The starting design is a 117-residue nanobody modelled against the nucleoid occlusion factor SlmA from Actinobacillus pleuropneumoniae serotype 7. Its CDR1 and CDR2 loops lie across the target's helices, while the target's N-terminal tail rests against the framework and CDR3.

Target sequence: MIQPTVKMPKKSVKERQQQVLEVLIGLLNSEDGMQRVTTERLAKAVGVSEGALYRYFPSKTKMFEALIERIEQTLTGYINASKRKENTTASTVKAILYTVIEFARKNPGVTRILTGHALMFEDDQLKARVAKFFDGLEFQFANILQMSKLREGKTFEDERALAGYLVNFCEGQFLRLVRSNFSYNQHQHFEKQWALIKPLFE

Starting nanobody: QWQLVESGGGLVQAGGSLRLSCTASGFEVPFYDMGWYRQTAGNEREWVAFISILNFISYADSVKGRFTISRDNAKNTVYLQMNSLKPEDTAVYYCAAYDRVTKKYSWGQGTPVTVSS

The predicted pose of the binder on its target:
């Protein structure tokens, strides 16, 4: 991890909020990343008091919410880039599947949040926030499929069902990553799995 | 065969600007934490700027307000825009990638920057 040498930033509230979120995701990236992250543990890792943490976020739930929002923003950016780069609906879907799964593979803490494993000891509203994240991903896939008529004259019998299938595929991959402690080799399987479903998008 | 290649270094007068580039091959910049470091002769490598895979950005205090890190995923490239350069910014600048899964750094060859007074 390219971690800045810990220096006490003389900092806008926004800069401190970013620091807190980076430390939080770092704790979730560790081998103990499914263990409870207490505010005491987080404060120690940031190098501040617990009271100082609450200056930046009113609760740990708000810290997780901000982190999930950042994850969503980041993936949306990658999805939009794939839409601009790829020439067909099938290649766009493939690129997004690859990107979403590779993002998860390279981000253990992110994946542990998105599967709920990092949220076991947290407020149940965070599970609802993760569900909203996946609803958003499904919406993105559905839109790509719906726009296929304008892009290349293709229509699908049920864009929502196909979008839901794609989200289920991603979530299954995320679970395999978490269960294997990120040793699961998705590249060994991805191309063969894509080949099986590719005809659905042609 | 992955590598990082820095470019854009050179000689510039104090107060001037340079833009450093770091282009990756063999791996995809968006999936790594990326950073810039610098080193003067006889000293340890000093962290300068950082952009995480979640696009969290931070800077060393000595460069805040003058340097900007960014990345262009389409070009697989990370940039360091260096403005208001000072003689103390003179160093060899290195790009680095950090893999959160393997916990290993990958380094470029470095690009020298000289800021004359």

Residues are numbered sequentially along each chain, without an antibody numbering scheme. The binder's Phe31 sits among target Thr99, Glu102, Phe103 and Lys106. Its Leu54 meets target Ile71, Phe103 and Val110, and its Phe56 spans target Gln18, Leu21, Glu22, Leu67 and Arg70.

All structures and effects on binding come from computation, with nothing measured. Each step alters the parent, meaning the best design so far.

## Step 1: Positions 28, 33 and 57

What happens when E28L, D33Q and I57T are made together?

The variant is expected to be a far weaker binder, so the starting design stays the parent. Leu28 cannot make the hydrogen bond that Glu28 forms with target Tyr98, and position 57 loses its backbone bond to target Gln18. Position 33 only brushes the tail either way. The nanobody also shifts, and its Phe31 leaves target Thr99 and Phe103. No single change can be assigned the loss.

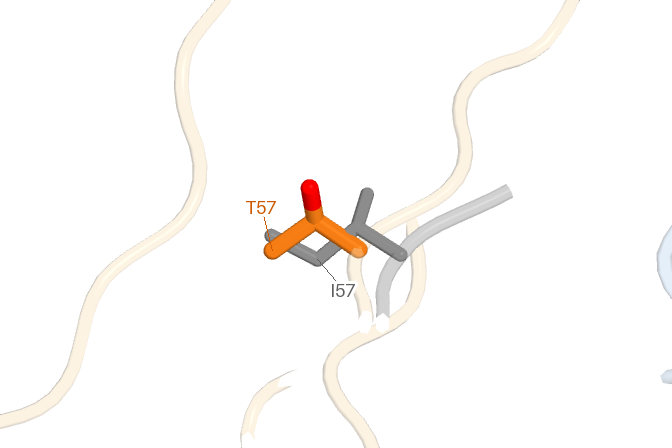
I57T, with the old side chain gray and the new one orange; target residues, blue in other close-ups, are too distant to appear. Dashes in these pictures mark polar contacts in a single prediction; some don't hold up in repeat predictions, and the text doesn't count them.

## Step 2: Positions 30 and 100

How does the design fare with P30K and R100A?

The pair is predicted to be advantageous and is carried forward. Like proline, Lys30 lies against target Tyr78 and bonds to it through the backbone. Ala100 gives up the arginine's hydrogen bond to target Asn107 and only grazes the surface. The contacts do not explain the gain, though removing a positive charge near target Lys106 may help.

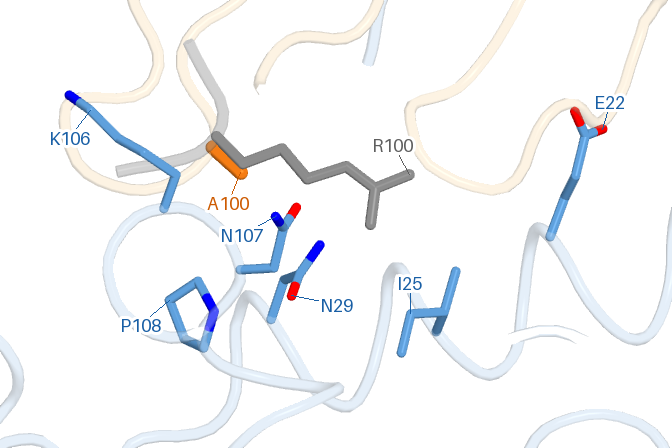
R100A beside target Asn29, Lys106, Asn107 and Pro108.

## Step 3: Positions 57 and 58

What do I57T and S58I do in CDR2?

They are predicted to be tolerated, with no real gain, and the parent stays. The backbone bond from position 57 to target Gln18 goes, as does the bond from Ser58 to target Gln3, and Ile58 hardly reaches target Glu22. New hydrogen bonds from CDR1 to target Thr99 and Asn107 may compensate.

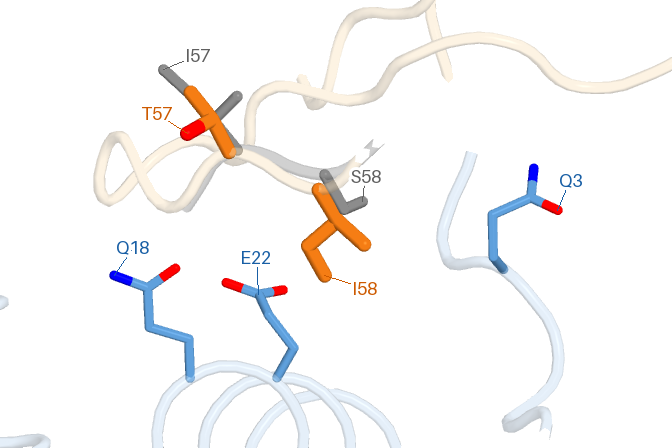
S58I and I57T with target Gln3, Gln18 and Glu22.

## Step 4: Position 98

What follows from Y98R in the binder's CDR3?

Predicted binding is about the same, and the change is not kept. The tyrosine lies against target Met1 and Ile2 and bonds to the Met1 backbone, whereas arginine finds no lasting partner. A new salt bridge between binder Asp61 and target Lys10 may offset the loss.

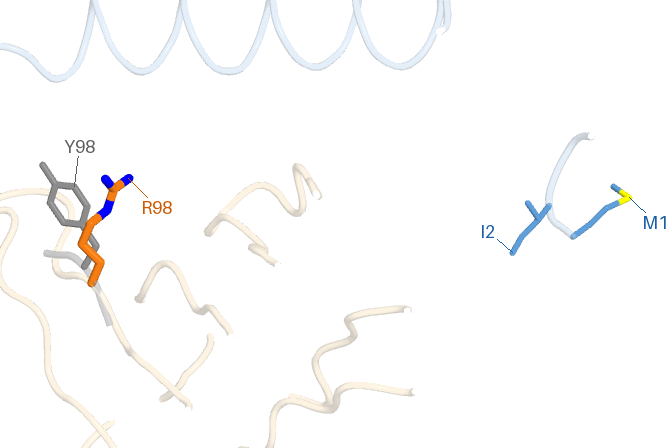
The binder's Y98R next to target Met1 and Ile2.

## Step 5: Position 30

Does K30I alter the prediction?

The variant is expected to bind about as well as the parent, which keeps Lys30. Isoleucine still rests on target Tyr78, though without the backbone hydrogen bond. Proline, lysine and isoleucine all offer nonpolar carbons to that ring, which may be why each can sit here.

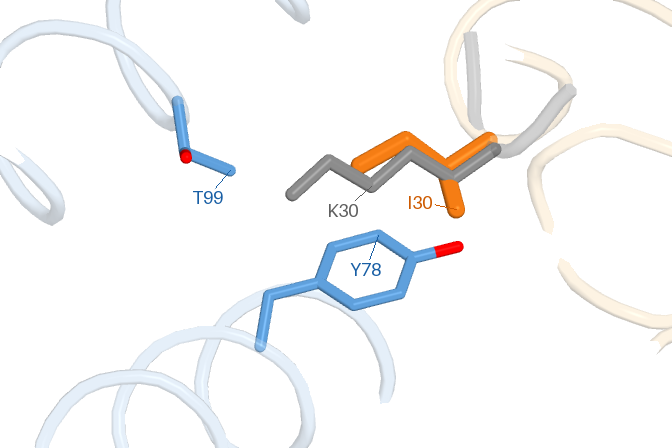
K30I with target Tyr78 and Thr99.

## Step 6: Positions 53, 58 and 101

What is the effect of combining I53F, S58F and V101N?

This design is expected to be a stronger binder and becomes the parent. Phe53 keeps the contacts with target Phe103 and Asn107 and extends to Ile25 and Val110. Phe58 trades serine's bond to target Gln3 for contact with Ile2, Gln18, Gln19 and Glu22. Asn101 gives up valine's contact with target Lys106 but bonds to the Arg105 backbone.

The larger rings plausibly cover more surface, outweighing a lost salt bridge between binder Asp99 and target Lys106, but the three contributions cannot be separated.

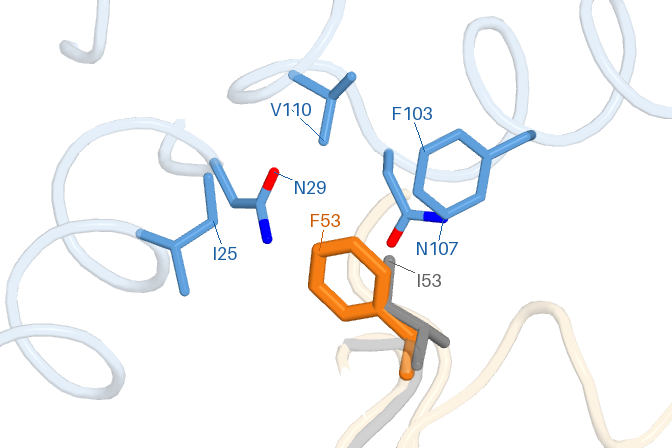
I53F among target Ile25, Asn29, Phe103, Asn107 and Val110.

## Step 7: Positions 28 and 104

What comes of E28D and K104R, which both preserve charge?

The pair is predicted to be tolerated but is not adopted. The shorter Asp28 no longer bonds to target Tyr98, and position 104 has no stable target contact as either residue. The bond from Glu28 thus seems dispensable here, although new framework contacts with the tail could mask a cost.

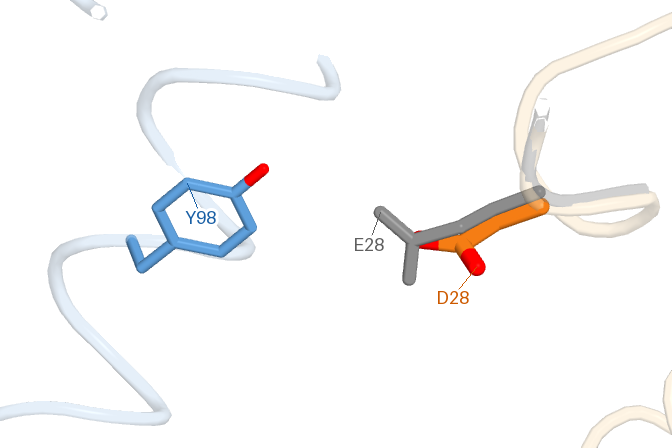
E28D near target Tyr98.

## Step 8: Position 32

How does Y32S affect the design?

It is predicted to be slightly advantageous, and Ser32 joins the parent. Tyr32 touches and hydrogen-bonds to target Lys106, while serine makes no sustained contact. Elsewhere, binder Trp47 gains contact with target Pro4. The local contacts offer no clear reason for this small gain.

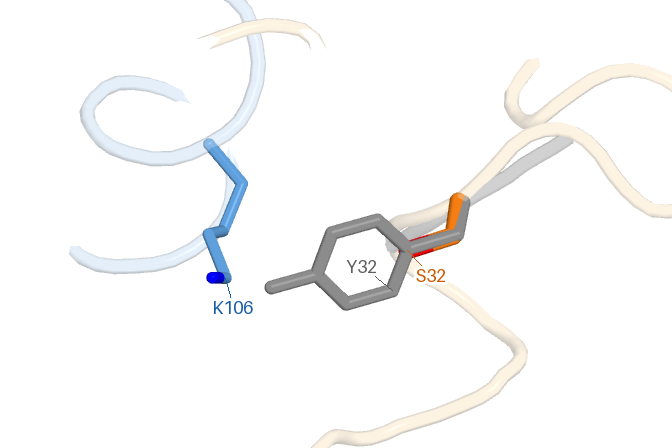
Y32S beside target Lys106.

## Step 9: Positions 33 and 101

What if D33Q is paired with the reversion N101V?

Expected binding is essentially unchanged, so neither is retained. Gln33 replaces a negative charge close to target Glu22 with a hydrogen bond to it. Val101 loses the bond to the target's Arg105 backbone and returns to Lys106 and Pro108. The effects may cancel, or both may be small.

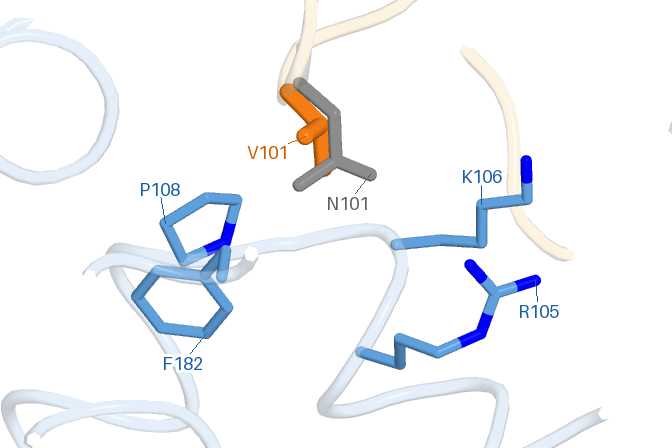
N101V with target Arg105, Lys106, Pro108 and Phe182.

## Step 10: Positions 30, 35 and 58

Where do K30I, G35L and F58T leave the design?

Together they are predicted to be severely damaging and are discarded. Ile30 preserves the contacts with target Tyr78, and Leu35 reaches target Pro4 where glycine only skims Ile2. Thr58 loses the ring's contacts with target Gln18, Gln19 and Glu22, and binder Ser52 loses its bond to that glutamate.

Since K30I alone is neutral on an earlier parent, the likelier causes are the missing ring, the added bulk beside the tail, or both.

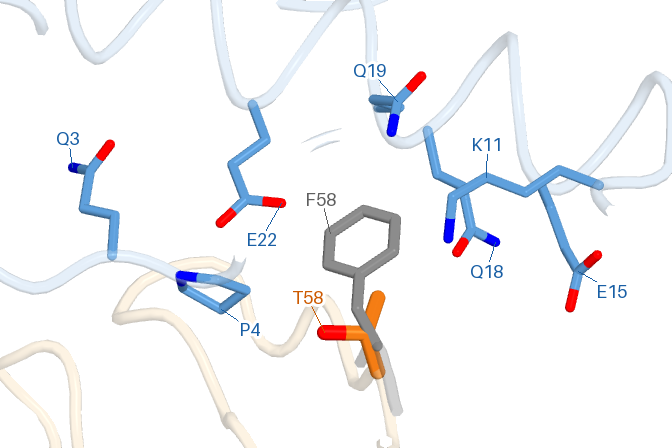
F58T with target residues including Pro4, Gln18, Gln19 and Glu22.

## Step 11: Position 98 revisited

How does the binder change Y98R behave in the current parent?

This time the variant is expected to be a weaker binder, and tyrosine stays. Arg98 forms a salt bridge with target Glu22 but abandons target Ile2, and binder Leu54 and Asn101 each lose an interaction. A new charge pair evidently need not repay what it displaces, and the contrast with step 4 suggests that the surrounding sequence matters.

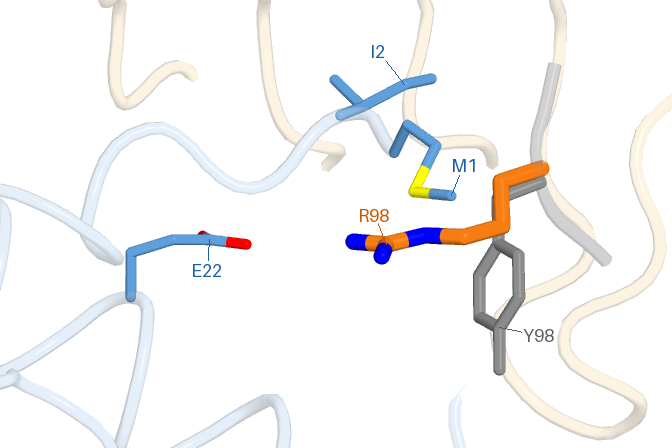
The binder's Y98R with target Met1, Ile2 and Glu22.

## Step 12: Positions 28, 33 and 105

What results from E28L, D33Q and Y105R?

The combination is predicted to be damaging and is dropped. Leu28 loses the hydrogen bond to target Tyr98, while Gln33 again bonds to target Glu22. Tyr105 touches both target Met1 and Ile2 and bonds to both backbones, and arginine keeps only part of that hold. With D33Q tolerated in step 9, positions 28 and 105 are the likelier causes.

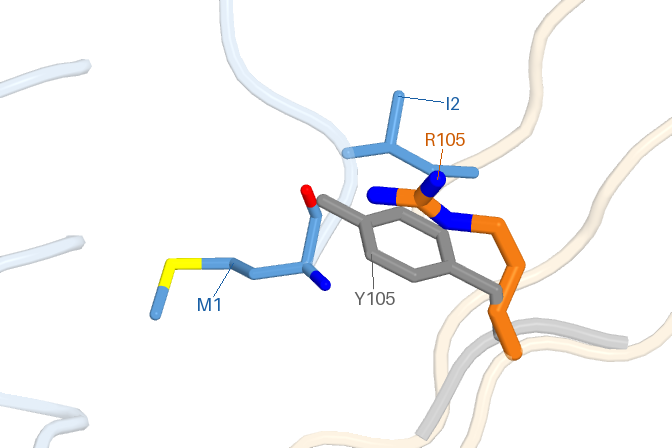
Y105R against target Met1 and Ile2.

## Step 13: Position 97

What does the longer side chain of A97M bring?

Weaker binding is predicted, so Ala97 remains. Alanine lies at the edge of contact with target Ile2, and methionine gains no stable contact there. Binder Trp47 also loses its packing against target Pro4. The extra bulk may disturb neighbouring binder residues, but the contacts do not settle this.

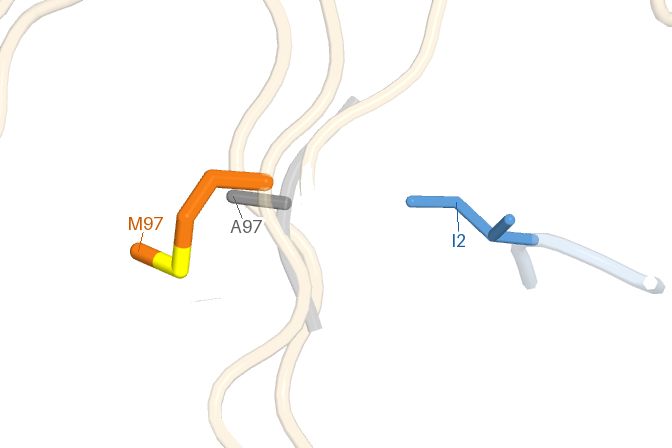
A97M near target Ile2.

## Step 14: Positions 58, 98 and 105

How does the binder respond to F58K, Y98I and Y105R?

It is expected to be a weaker binder, and the parent stands. Lys58 scarcely meets target Glu22 despite their opposite charges, and it leaves target Gln18 and Gln19. Ile98 and Arg105 both let go of the tail, and the nanobody settles in a different position. This fits a preference for aromatic rings at these sites without showing which matters most.

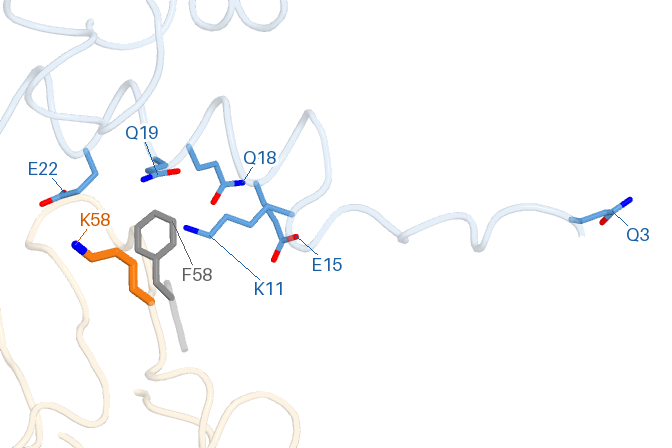
F58K with target residues including Glu15, Gln18, Gln19 and Glu22.

## Step 15: Position 28

What does reversing a charge with E28R do?

The change is predicted to be damaging, and Glu28 is kept. Arginine loses the hydrogen bond to target Tyr98, but so does the tolerated aspartate of step 7. One inference is that negative charge matters more than that bond, which also fits the poorer predictions for both Leu28 combinations.

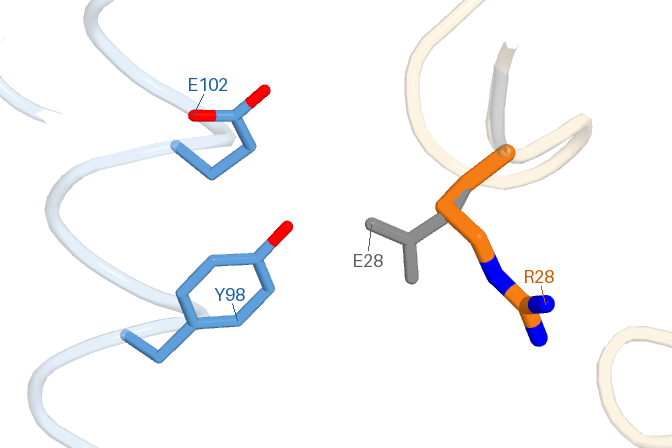
E28R with target Tyr98 and Glu102.

## Step 16: Positions 33, 55 and 57

How do D33H, N55S and I57S compare with the parent?

They are expected to give a weaker binder and are not kept. His33 replaces the like-charge pairing with target Glu22 by a hydrogen bond, but Ser55 loses the backbone bond to target Arg70. Position 57 has no lasting contact before or after. Binder Tyr37 and Trp47 also lose interactions with the tail, so the cost may be partly indirect.

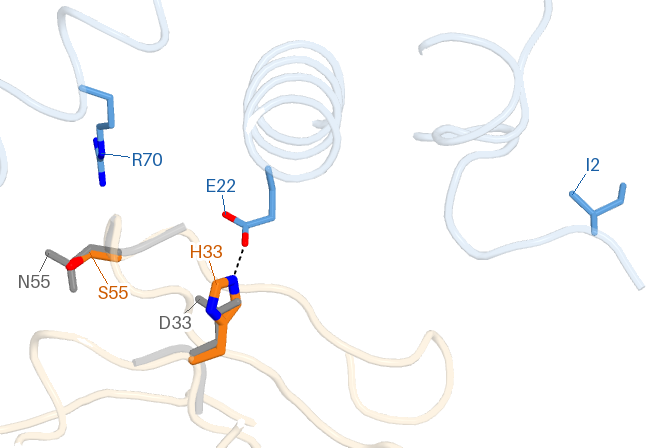
D33H and N55S with target Ile2, Glu22 and Arg70.

## The resulting design

The best design is the parent from step 8, carrying P30K, Y32S, I53F, S58F, R100A and V101N. It is expected to be a far stronger binder than the starting nanobody, and its interface is modelled with confidence.

Final nanobody: QWQLVESGGGLVQAGGSLRLSCTASGFEVKFSDMGWYRQTAGNEREWVAFISFLNFIFYADSVKGRFTISRDNAKNTVYLQMNSLKPEDTAVYYCAAYDANTKKYSWGQGTPVTVSS

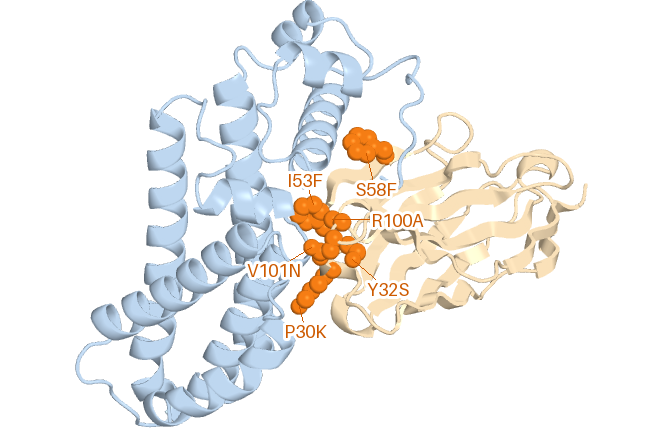
The whole final complex, with the target pale blue, the binder pale orange and side chains that differ from the start as orange spheres.

## What SlmA asks of a binder

The predictions favor large hydrophobic side chains across the helices. Binder Phe31, Phe53 and Leu54 gather around target Phe103, while binder Phe56 and Phe58 cover the region of target Gln18 and Glu22. Positions 31, 54 and 56 are never varied, so their importance is inferred from contacts alone. At the target's tail, the favored arrangement is aromatic, with binder Tyr37, Trp47, Phe50, Tyr98 and Tyr105 holding Met1 through Pro4.

Elsewhere on the binder, the predictions favor an acidic residue at 28, alanine over methionine at 97 and, slightly, serine over tyrosine at 32. Positions 30 and 101 appear more permissive. The models disfavor arginine at 28 and, in the final design, replacing the rings at 58, 98 and 105, though only position 98 is tested alone. Adding a hydrogen bond or salt bridge to target Glu22 from position 33 or 98 brings no predicted gain in any variant tried.